A phenylalanine on a helix of the Mth938-like domain-containing protein from Profftella was the landmark of this binding site, an aromatic surface beside a loop rich in acidic residues. The binder was a nanobody (VHH) of 115 residues. All structures here were predicted, and every verdict on binding was computed from them rather than measured.

Target sequence: MELKKIINTKHQTIVAYTNYGVKFRNGIFYTKSFLVSPEIDPIFWSINKYNFLTKKDFIHISKFNPSVVILGTGNIQHFIHPKLTYILTQKNIGIECMNNQAACRTYNILVSDDIKAMLALILD

Starting nanobody: QVQLQESGGGLVQAGGSLRLSCAASGSIDTDRGRTWYRQAPGKQREWVATMQRNGQPVYASSVEGRFTLSRDNAKNTVYLQMNSLKPEDTAVYYCNLKKYGGSYWGQGTQVTVSS

A model of the two together, with the target as the first chain:
Amino acid sequence: MELKKIINTKHQTIVAYTNYGVKFRNGIFYTKSFLVSPEIDPIFWSINKYNFLTKKDFIHISKFNPSVVILGTGNIQHFIHPKLTYILTQKNIGIECMNNQAACRTYNILVSDDIKAMLALILD
Amino acid sequence: QVQLQESGGGLVQAGGSLRLSCAASGSIDTDRGRTWYRQAPGKQREWVATMQRNGQPVYASSVEGRFTLSRDNAKNTVYLQMNSLKPEDTAVYYCNLKKYGGSYWGQGTQVTVSS
């Protein structure tokens, strides 16, 4: 009988962030916005600028019930109006907005600490 | 070690229905989530729906309202009920389970929707 141990590698961790996209440890390179969490591989996301975000986007994200959402808003951090993210607050889901490089680093740290984070990364 | 087996694929006319099953065997936590992906020839693998660990399903917008996830924890099986099928739903459907120490995939089941 062979027992599987808790993951000693992170298949969903990000190994590179560039102006052209994001590379994951499994070698796949993403050039369009995506959602990712420990339970799923990256899901393509049609939002390409932070100002196109709507309440519907955050309602969708909330259905994944993460502990925290890390929102990368682009090369610089942008403020997201609280009315858009209210559903997350109602469900006690944290949200942290930051630039994309910081978002990728933060996501990797949280996943390595076994926190159920969702990375929502906006790539233009 | 976990093994996943998809079943329930086939040929169906547009507007029809199919029910896919993803049965898991081996050493698993029965409350683990299960995710369905699909891949049409020449296209990237596409996320379809996730049955989360807590039992709450999430769907891609292209299938929401037509596809329904359910699960039977006693059989360690997740079902994808696919209604109102369209030719663009034609693909190989894959089941995926992520567990500490690994990511597990089934071999896929073909769904073909004729017009």
């Amino acid at each position: 009988m062979e027992l599987k141990k808790i993951i000693n590698t992170k298949h969903q961790t990000i190994v590179a962030y560039t102006n052209y996209g994001v590379k994951f440890r499994n070698g796949i390179f993403y050039t369009k916005s995506f959602l990712v969490s420990p339970e799923i591989d990256p899901i393509f996301w049609s939002i390409n600028k932070y100002n196109f975000l709507t309440k519907k986007d955050f309602i969708h994200i909330s259905k994944f019930n993460p502990s925290v959402v890390i929102l990368g808003t682009g090369n610089i951090q942008h403020f997201i109006h609280p009315k858009l993210t209210y559903i997350l607050t109602q469900k006690n889901i944290g949200i942290e907005c930051m630039n994309n490089q910081a978002a990728c680093r933060t996501y990797n740290i949280l996943v390595s600490d076994d926190i159920k984070a969702m990375l929502a990364l906006i790539l233009d | 070690q976990v093994q996943l087996q998809e079943s329930g694929g086939g040929l169906v006319q547009a507007g029809g229905s199919l029910r896919l099953s993803c049965a898991a065997s081996g050493s698993i936590d029965t409350d683990r989530g299960r995710t369905w992906y699909r891949q049409a020839p020449g296209k990237q693998r596409e996320w379809v729906a996730t049955m989360q660990r807590n039992g709450q399903p999430v769907y891609a917008s292209s299938v929401e309202g037509r596809f329904t996830l359910s699960r039977d924890n006693a059989k360690n099986t997740v079902y994808l009920q696919m209604n109102s099928l369209k030719p663009e739903d034609t693909a190989v459907y894959y089941c995926n389970l992520k567990k500490y120490g690994g990511s597990y995939w089934g071999q896929g089941t073909q769904v073909t929707v004729s017009s």

Residues are numbered sequentially along each chain, not by an antibody scheme. At the start, that phenylalanine, target Phe64, lay against binder Trp47, Gln52 and Val58, while binder Glu64 formed a salt bridge with target Lys63. At the acidic loop, binder Lys98 rested on target Glu39 and Ile40 and paired with Asp41, whose backbone was hydrogen-bonded to binder Tyr37. Each design was compared with its parent sequence, the best found up to that point.

The binder was first changed by Gly33→Pro in CDR1, and predicted binding improved. Glycine had made no lasting contact, whereas proline rested against target Glu39. Its ring adds packing surface and restricts a backbone that glycine leaves flexible, and either effect may have helped. Pro33 was carried forward.

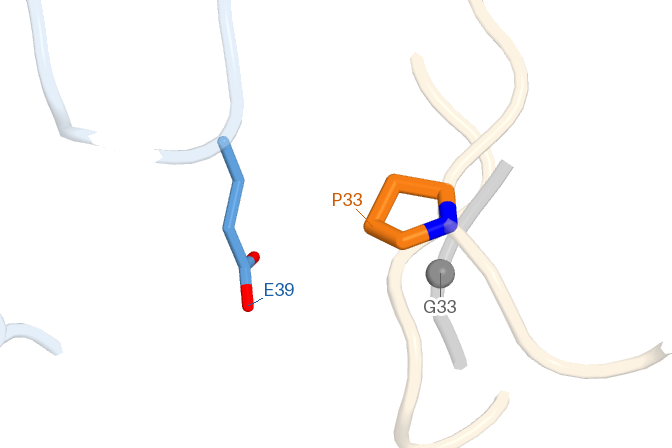
Gly33→Pro beside target Glu39, with the old residue in gray, the new one in orange and the target in blue. Dashes in these pictures mark polar contacts in a single prediction; the text goes by what most predictions agree on, which may be fewer bonds.

For Tyr59→Thr in CDR2, the computed consequence was weaker binding. Both side chains only grazed target His60, so the contacts did not explain the loss. The parent sequence kept Tyr59.

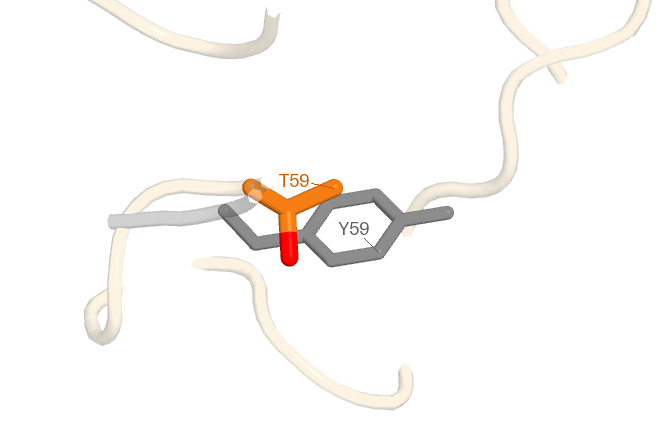
Tyr59→Thr, with no target residue close enough to be drawn.

Carrying Tyr100→Leu in CDR3, the binder was predicted to bind less well than the parent sequence. Tyrosine had only brushed target Lys10, while leucine packed against it, and binder Tyr37 regained its starting hydrogen bond to the backbone of target Asp41. These apparent gains left the decline unexplained, and Tyr100 stayed.

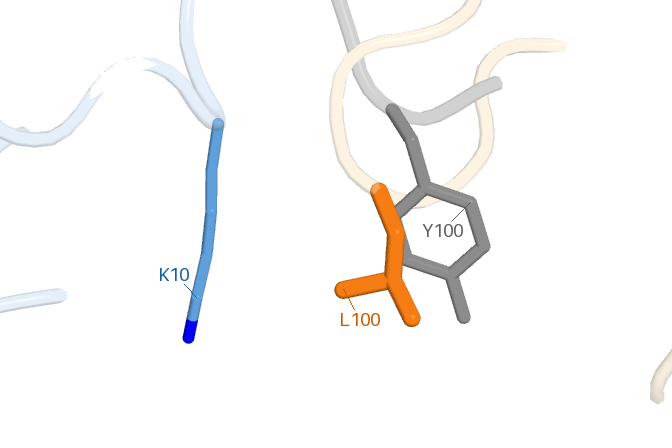
Tyr100→Leu beside target Lys10.

Set against the parent sequence, the Gln52→Met design bound more tightly in the prediction. This CDR2 glutamine had hydrogen-bonded to the backbone of target Lys63 and leaned on Phe64. Methionine gave up the bond but touched both Ile40 and Phe64, a hydrophobic pair suited to its flexible, nonpolar chain. Elsewhere, binder Arg32 and Arg53 gained salt bridges with target Glu39, and binder Tyr37 bonded to the backbone of target Pro42. The benefit may have come from this wider adjustment as much as from methionine's own packing. Met52 was kept.

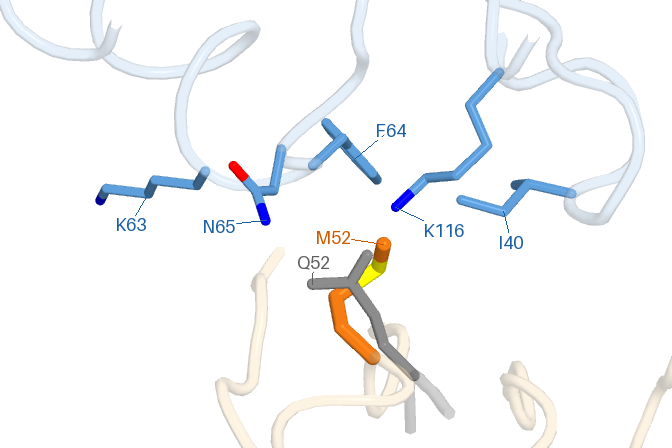
Gln52→Met among target Ile40, Lys63, Phe64, Asn65 and Lys116.

The binder was next changed by Asp31→Asn in CDR1 and Gly101→Gln in CDR3, and what followed was stronger predicted binding. Position 31 had no stable contact in either form. Gly101 had made a main-chain hydrogen bond with target Lys10; glutamine also bonded to that backbone, while lying against target Arg25 and hydrogen-bonding to it. The new reach suggested a role for Gln101, but neither change was tested alone. Both entered the parent sequence.

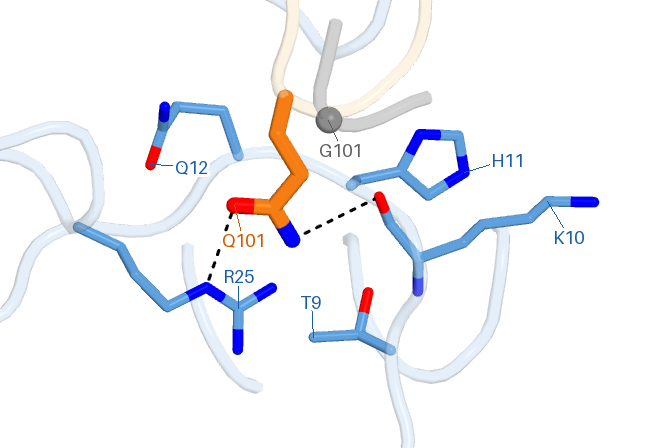
Gly101→Gln with target Thr9, Lys10, His11, Gln12 and Arg25.

For Pro33→His together with Lys98→Ile in CDR3, the consequence was far weaker predicted binding. Pro33 had rested on target Glu39. Lys98 had lain along target Gln12 and the stretch from Pro38 to Asp41, hydrogen-bonding to the backbones of Ser37 and Ile40. With both replaced, the nanobody docked differently: His33 met target Ile40 and Asp41, and Ile98 met target Tyr30, Pro42 and Ile43. Isoleucine lacks lysine's reach and its charged, hydrogen-bonding tip, which plausibly mattered at an acidic loop, although the bulkier histidine may have shared the blame. Neither change was kept.

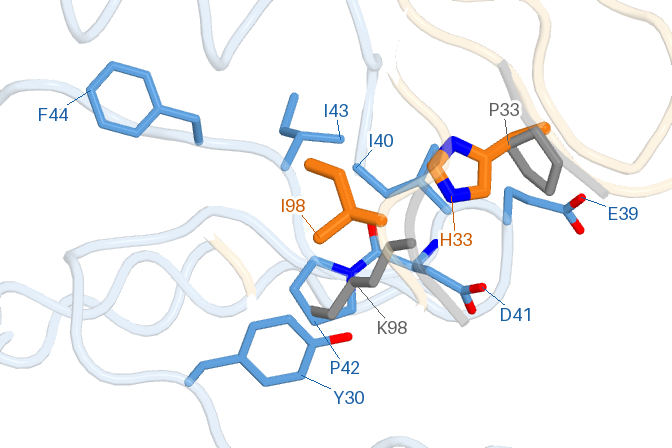
Lys98→Ile and Pro33→His, with the old binder laid onto the new pose near target Tyr30 and Glu39 through Phe44.

Carrying Asp29→Ser in CDR1, the binder was essentially unchanged in modelled binding. Neither residue engaged the target consistently, which suggested that this negative charge mattered little. Asp29 remained.

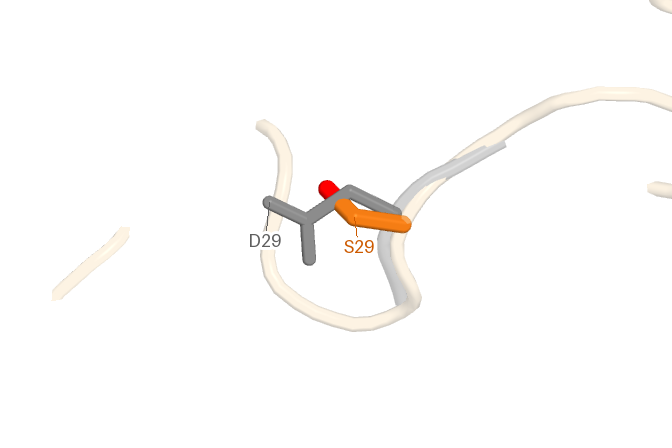
Asp29→Ser, with no target residue near enough to appear.

Compared with the parent sequence, the Arg53→Tyr design was predicted to bind more weakly. This CDR2 arginine had formed a salt bridge with target Glu39, and tyrosine merely lay against the same residue. A neutral ring was probably a poor substitute for a positive charge beside a carboxylate. Arg53 was retained.

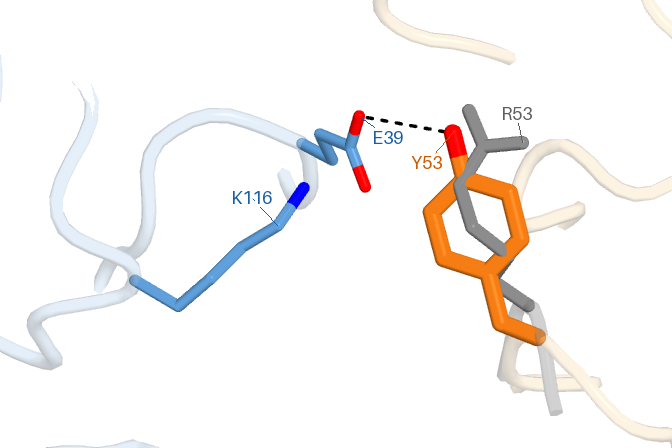
Arg53→Tyr with target Glu39 and Lys116.

The binder was changed by Ser103→His in CDR3, and computed binding suffered. Serine had hydrogen-bonded to target Asp41. Histidine did so too, while packing against it and adding a bond to target Asn26. The ring may have been harder to accommodate than a small hydroxyl, but the contacts themselves showed no cause for the loss. Ser103 stayed.

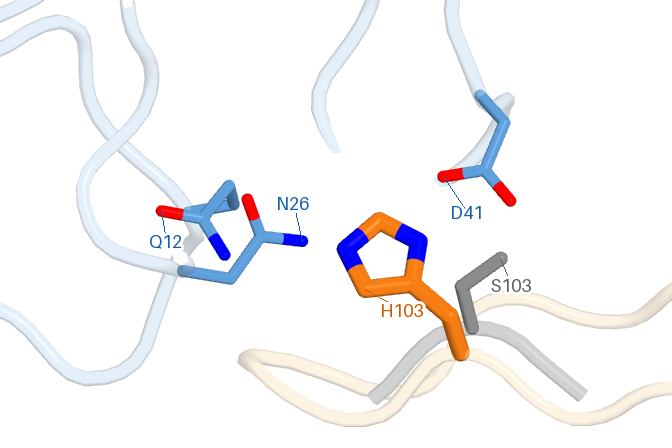
Ser103→His with target Gln12, Asn26 and Asp41.

With Gly102→Glu in CDR3, predicted binding held about level. Neither glycine nor glutamate found a steady partner on the target, so the added charge appeared to be tolerated without being used. The change was not adopted.

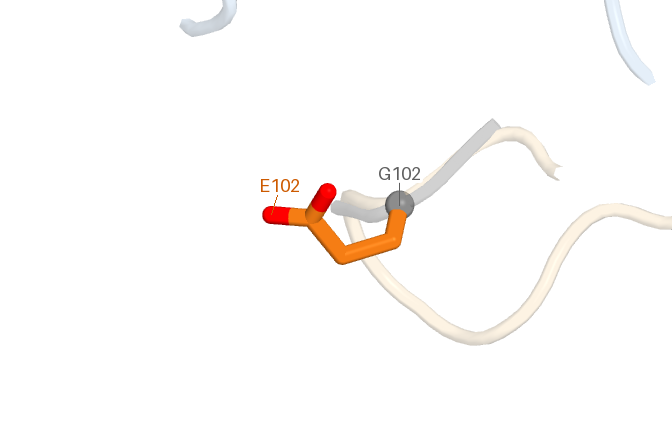
Gly102→Glu, with no target residue within drawing distance.

Carrying Tyr59→Val, the binder was computed to bind about as well as the parent sequence. Valine, like tyrosine, made only glancing contact with target His60. The aromatic ring therefore seemed dispensable, and the contacts did not say why the similarly shaped threonine had fared worse in an earlier parent. Tyr59 was left in place.

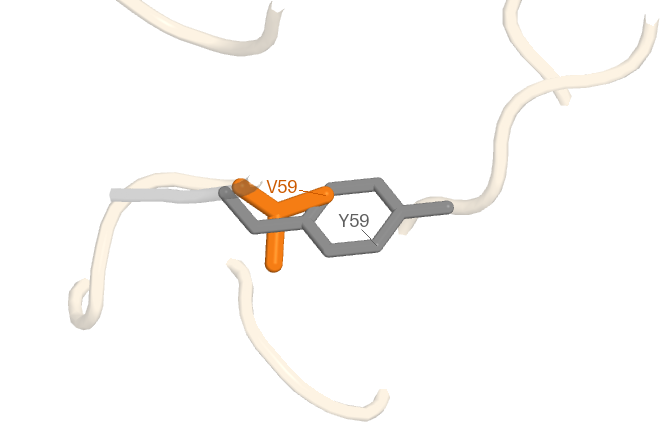
Tyr59→Val, with no target residue close enough to be shown.

Against the parent sequence, the design combining Arg32→Trp in CDR1 and Asn54→Ser in CDR2 had weaker predicted binding. Tryptophan lost the arginine's salt bridge with target Glu39, and serine lost a faint contact with target Asn65. Binder Met52 shifted from target Ile40 to Glu39, where binder Arg53 also added contacts. Hydrogen bonds from binder Tyr37 to the backbone of target Pro42 and from binder Gln44 to target Lys32 disappeared. The missing charge was a plausible cause, though the two changes could not be separated. Both were dropped.

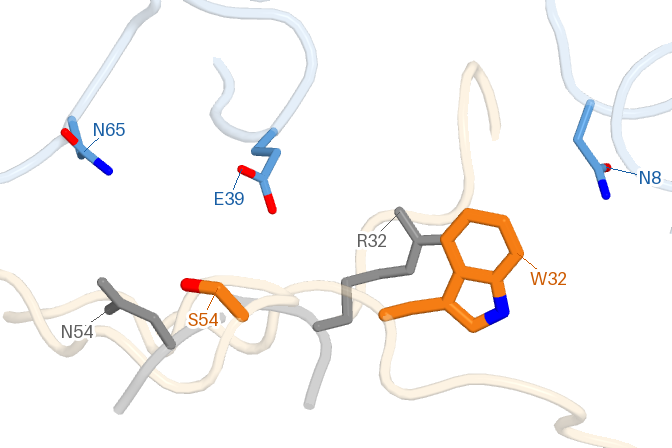
Arg32→Trp and Asn54→Ser with target Asn8, Glu39 and Asn65.

The binder was changed by Tyr100→Arg, with no net effect on predicted binding. Tyrosine by now packed against target Lys10. Arginine kept that contact, packed and hydrogen-bonded with target His11, made a main-chain bond with Gln12 and formed a salt bridge with Asp114. Binder Tyr37 gained a bond to the backbone of target Asp41, while binder Lys98 lost its bond to that of target Ile40. That loss, or the cost of taking charged groups out of water, may have offset the gains. The parent sequence stood.

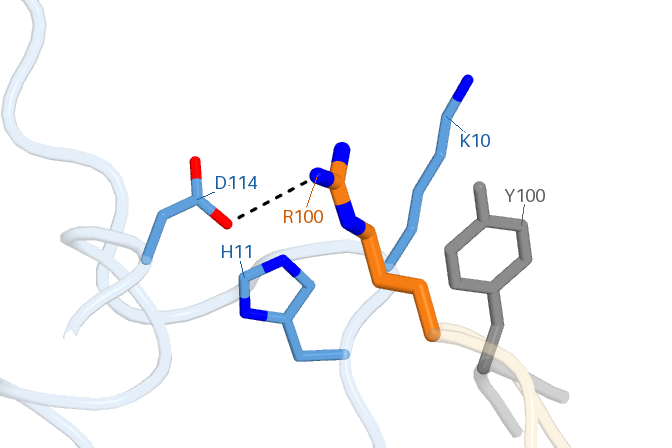
Tyr100→Arg with target Lys10, His11 and Asp114.

For Met52→Asn, the computed result was that binding held. Asparagine left target Ile40, stayed on Phe64 and bonded to the backbone of Lys63, much as the original glutamine had. Binder Pro33 picked up packing on target Ile40, and binder Lys98 lost its bond to that residue's backbone. That a polar residue could match methionine argued against hydrophobicity alone as the reason for the earlier gain. Met52 remained.

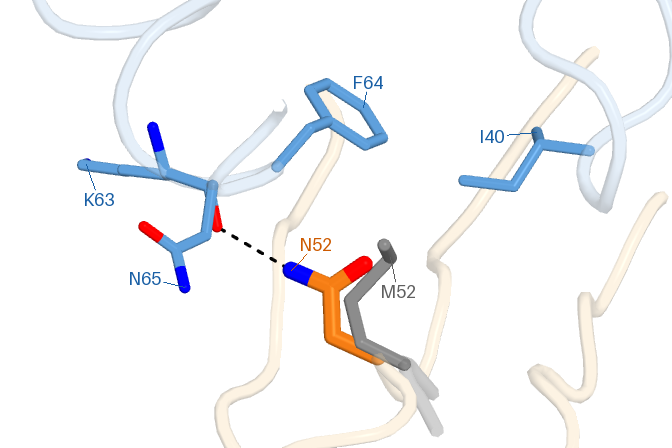
Met52→Asn with target Ile40, Lys63, Phe64 and Asn65.

Carrying Arg53→Leu and Ser103→Thr, the binder was severely impaired in predicted binding. Leucine lost the salt bridge with target Glu39 and scarcely reached it. Threonine kept the hydrogen bond to target Asp41 and packed against it, but binder Asn96 lost its own bond there. New contacts, including a salt bridge from binder Lys98 to target Asp41, did not compensate. As with Arg53→Tyr, the lost charge probably contributed, though threonine's share was unknown. Neither change was carried forward.

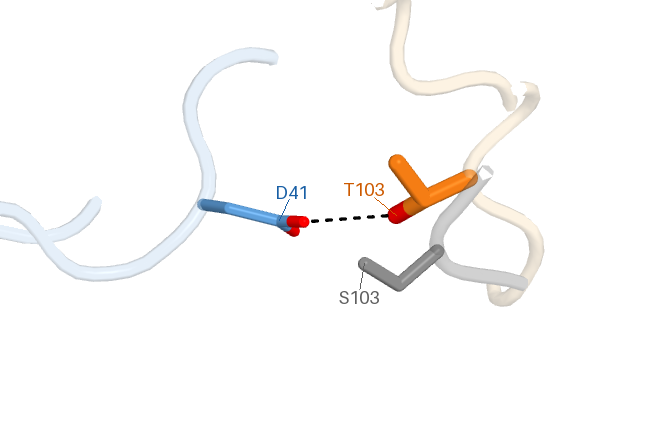
Ser103→Thr beside target Asp41.

Side by side, the Tyr100→Phe design and the parent sequence were predicted to bind about equally. Phenylalanine stayed against target Lys10, adding packing on His11 and a main-chain bond with Gln12. Binder Gln101 also gained contacts with target Lys10 and His11. The tyrosine hydroxyl thus seemed unnecessary, but removing it brought no clear advantage, and Tyr100 was kept.

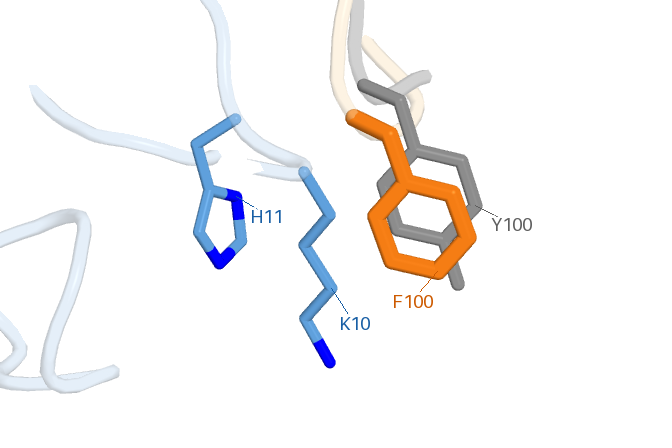
Tyr100→Phe with target Lys10 and His11.

The best design overall combined Asp31→Asn, Gly33→Pro, Gln52→Met and Gly101→Gln. Its predicted binding was far better than that of the starting nanobody, and its interface was modelled with confidence.

Final sequence: QVQLQESGGGLVQAGGSLRLSCAASGSIDTNRPRTWYRQAPGKQREWVATMMRNGQPVYASSVEGRFTLSRDNAKNTVYLQMNSLKPEDTAVYYCNLKKYQGSYWGQGTQVTVSS

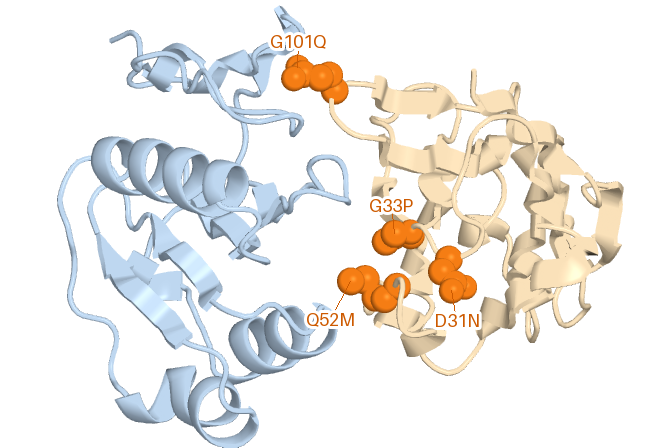
The final complex, with the target in pale blue, the binder in pale orange and the side chains that differ from the start as orange spheres.

Taken together, the predictions favored positive charge and hydrogen-bond donors around the target's acidic loop. Binder Arg32 and Arg53 paired with target Glu39, with binder Pro33 packed alongside. The long chain of binder Lys98 reached the loop's backbone, and the small, polar Asn96 and Ser103 bonded to target Asp41. At the helix, binder Trp47 and Val58 covered target Phe64 and binder Glu64 paired with target Lys63, although none of these was varied. Binder position 52 served that patch about equally as methionine or asparagine. Near target Lys10 and Arg25, the favored binder had glutamine at 101, introduced together with Asn31, while position 100 accepted tyrosine, phenylalanine or arginine.

The predictions disfavored every design that replaced binder Arg32, Arg53 or Lys98 with a neutral residue, though only Arg53 was changed alone. They also went against histidine at 103, leucine at 100 and threonine at 59. Extra contacts were no guarantee of better computed binding, and the most consistent preference was for keeping the binder's basic side chains against the target's acidic loop.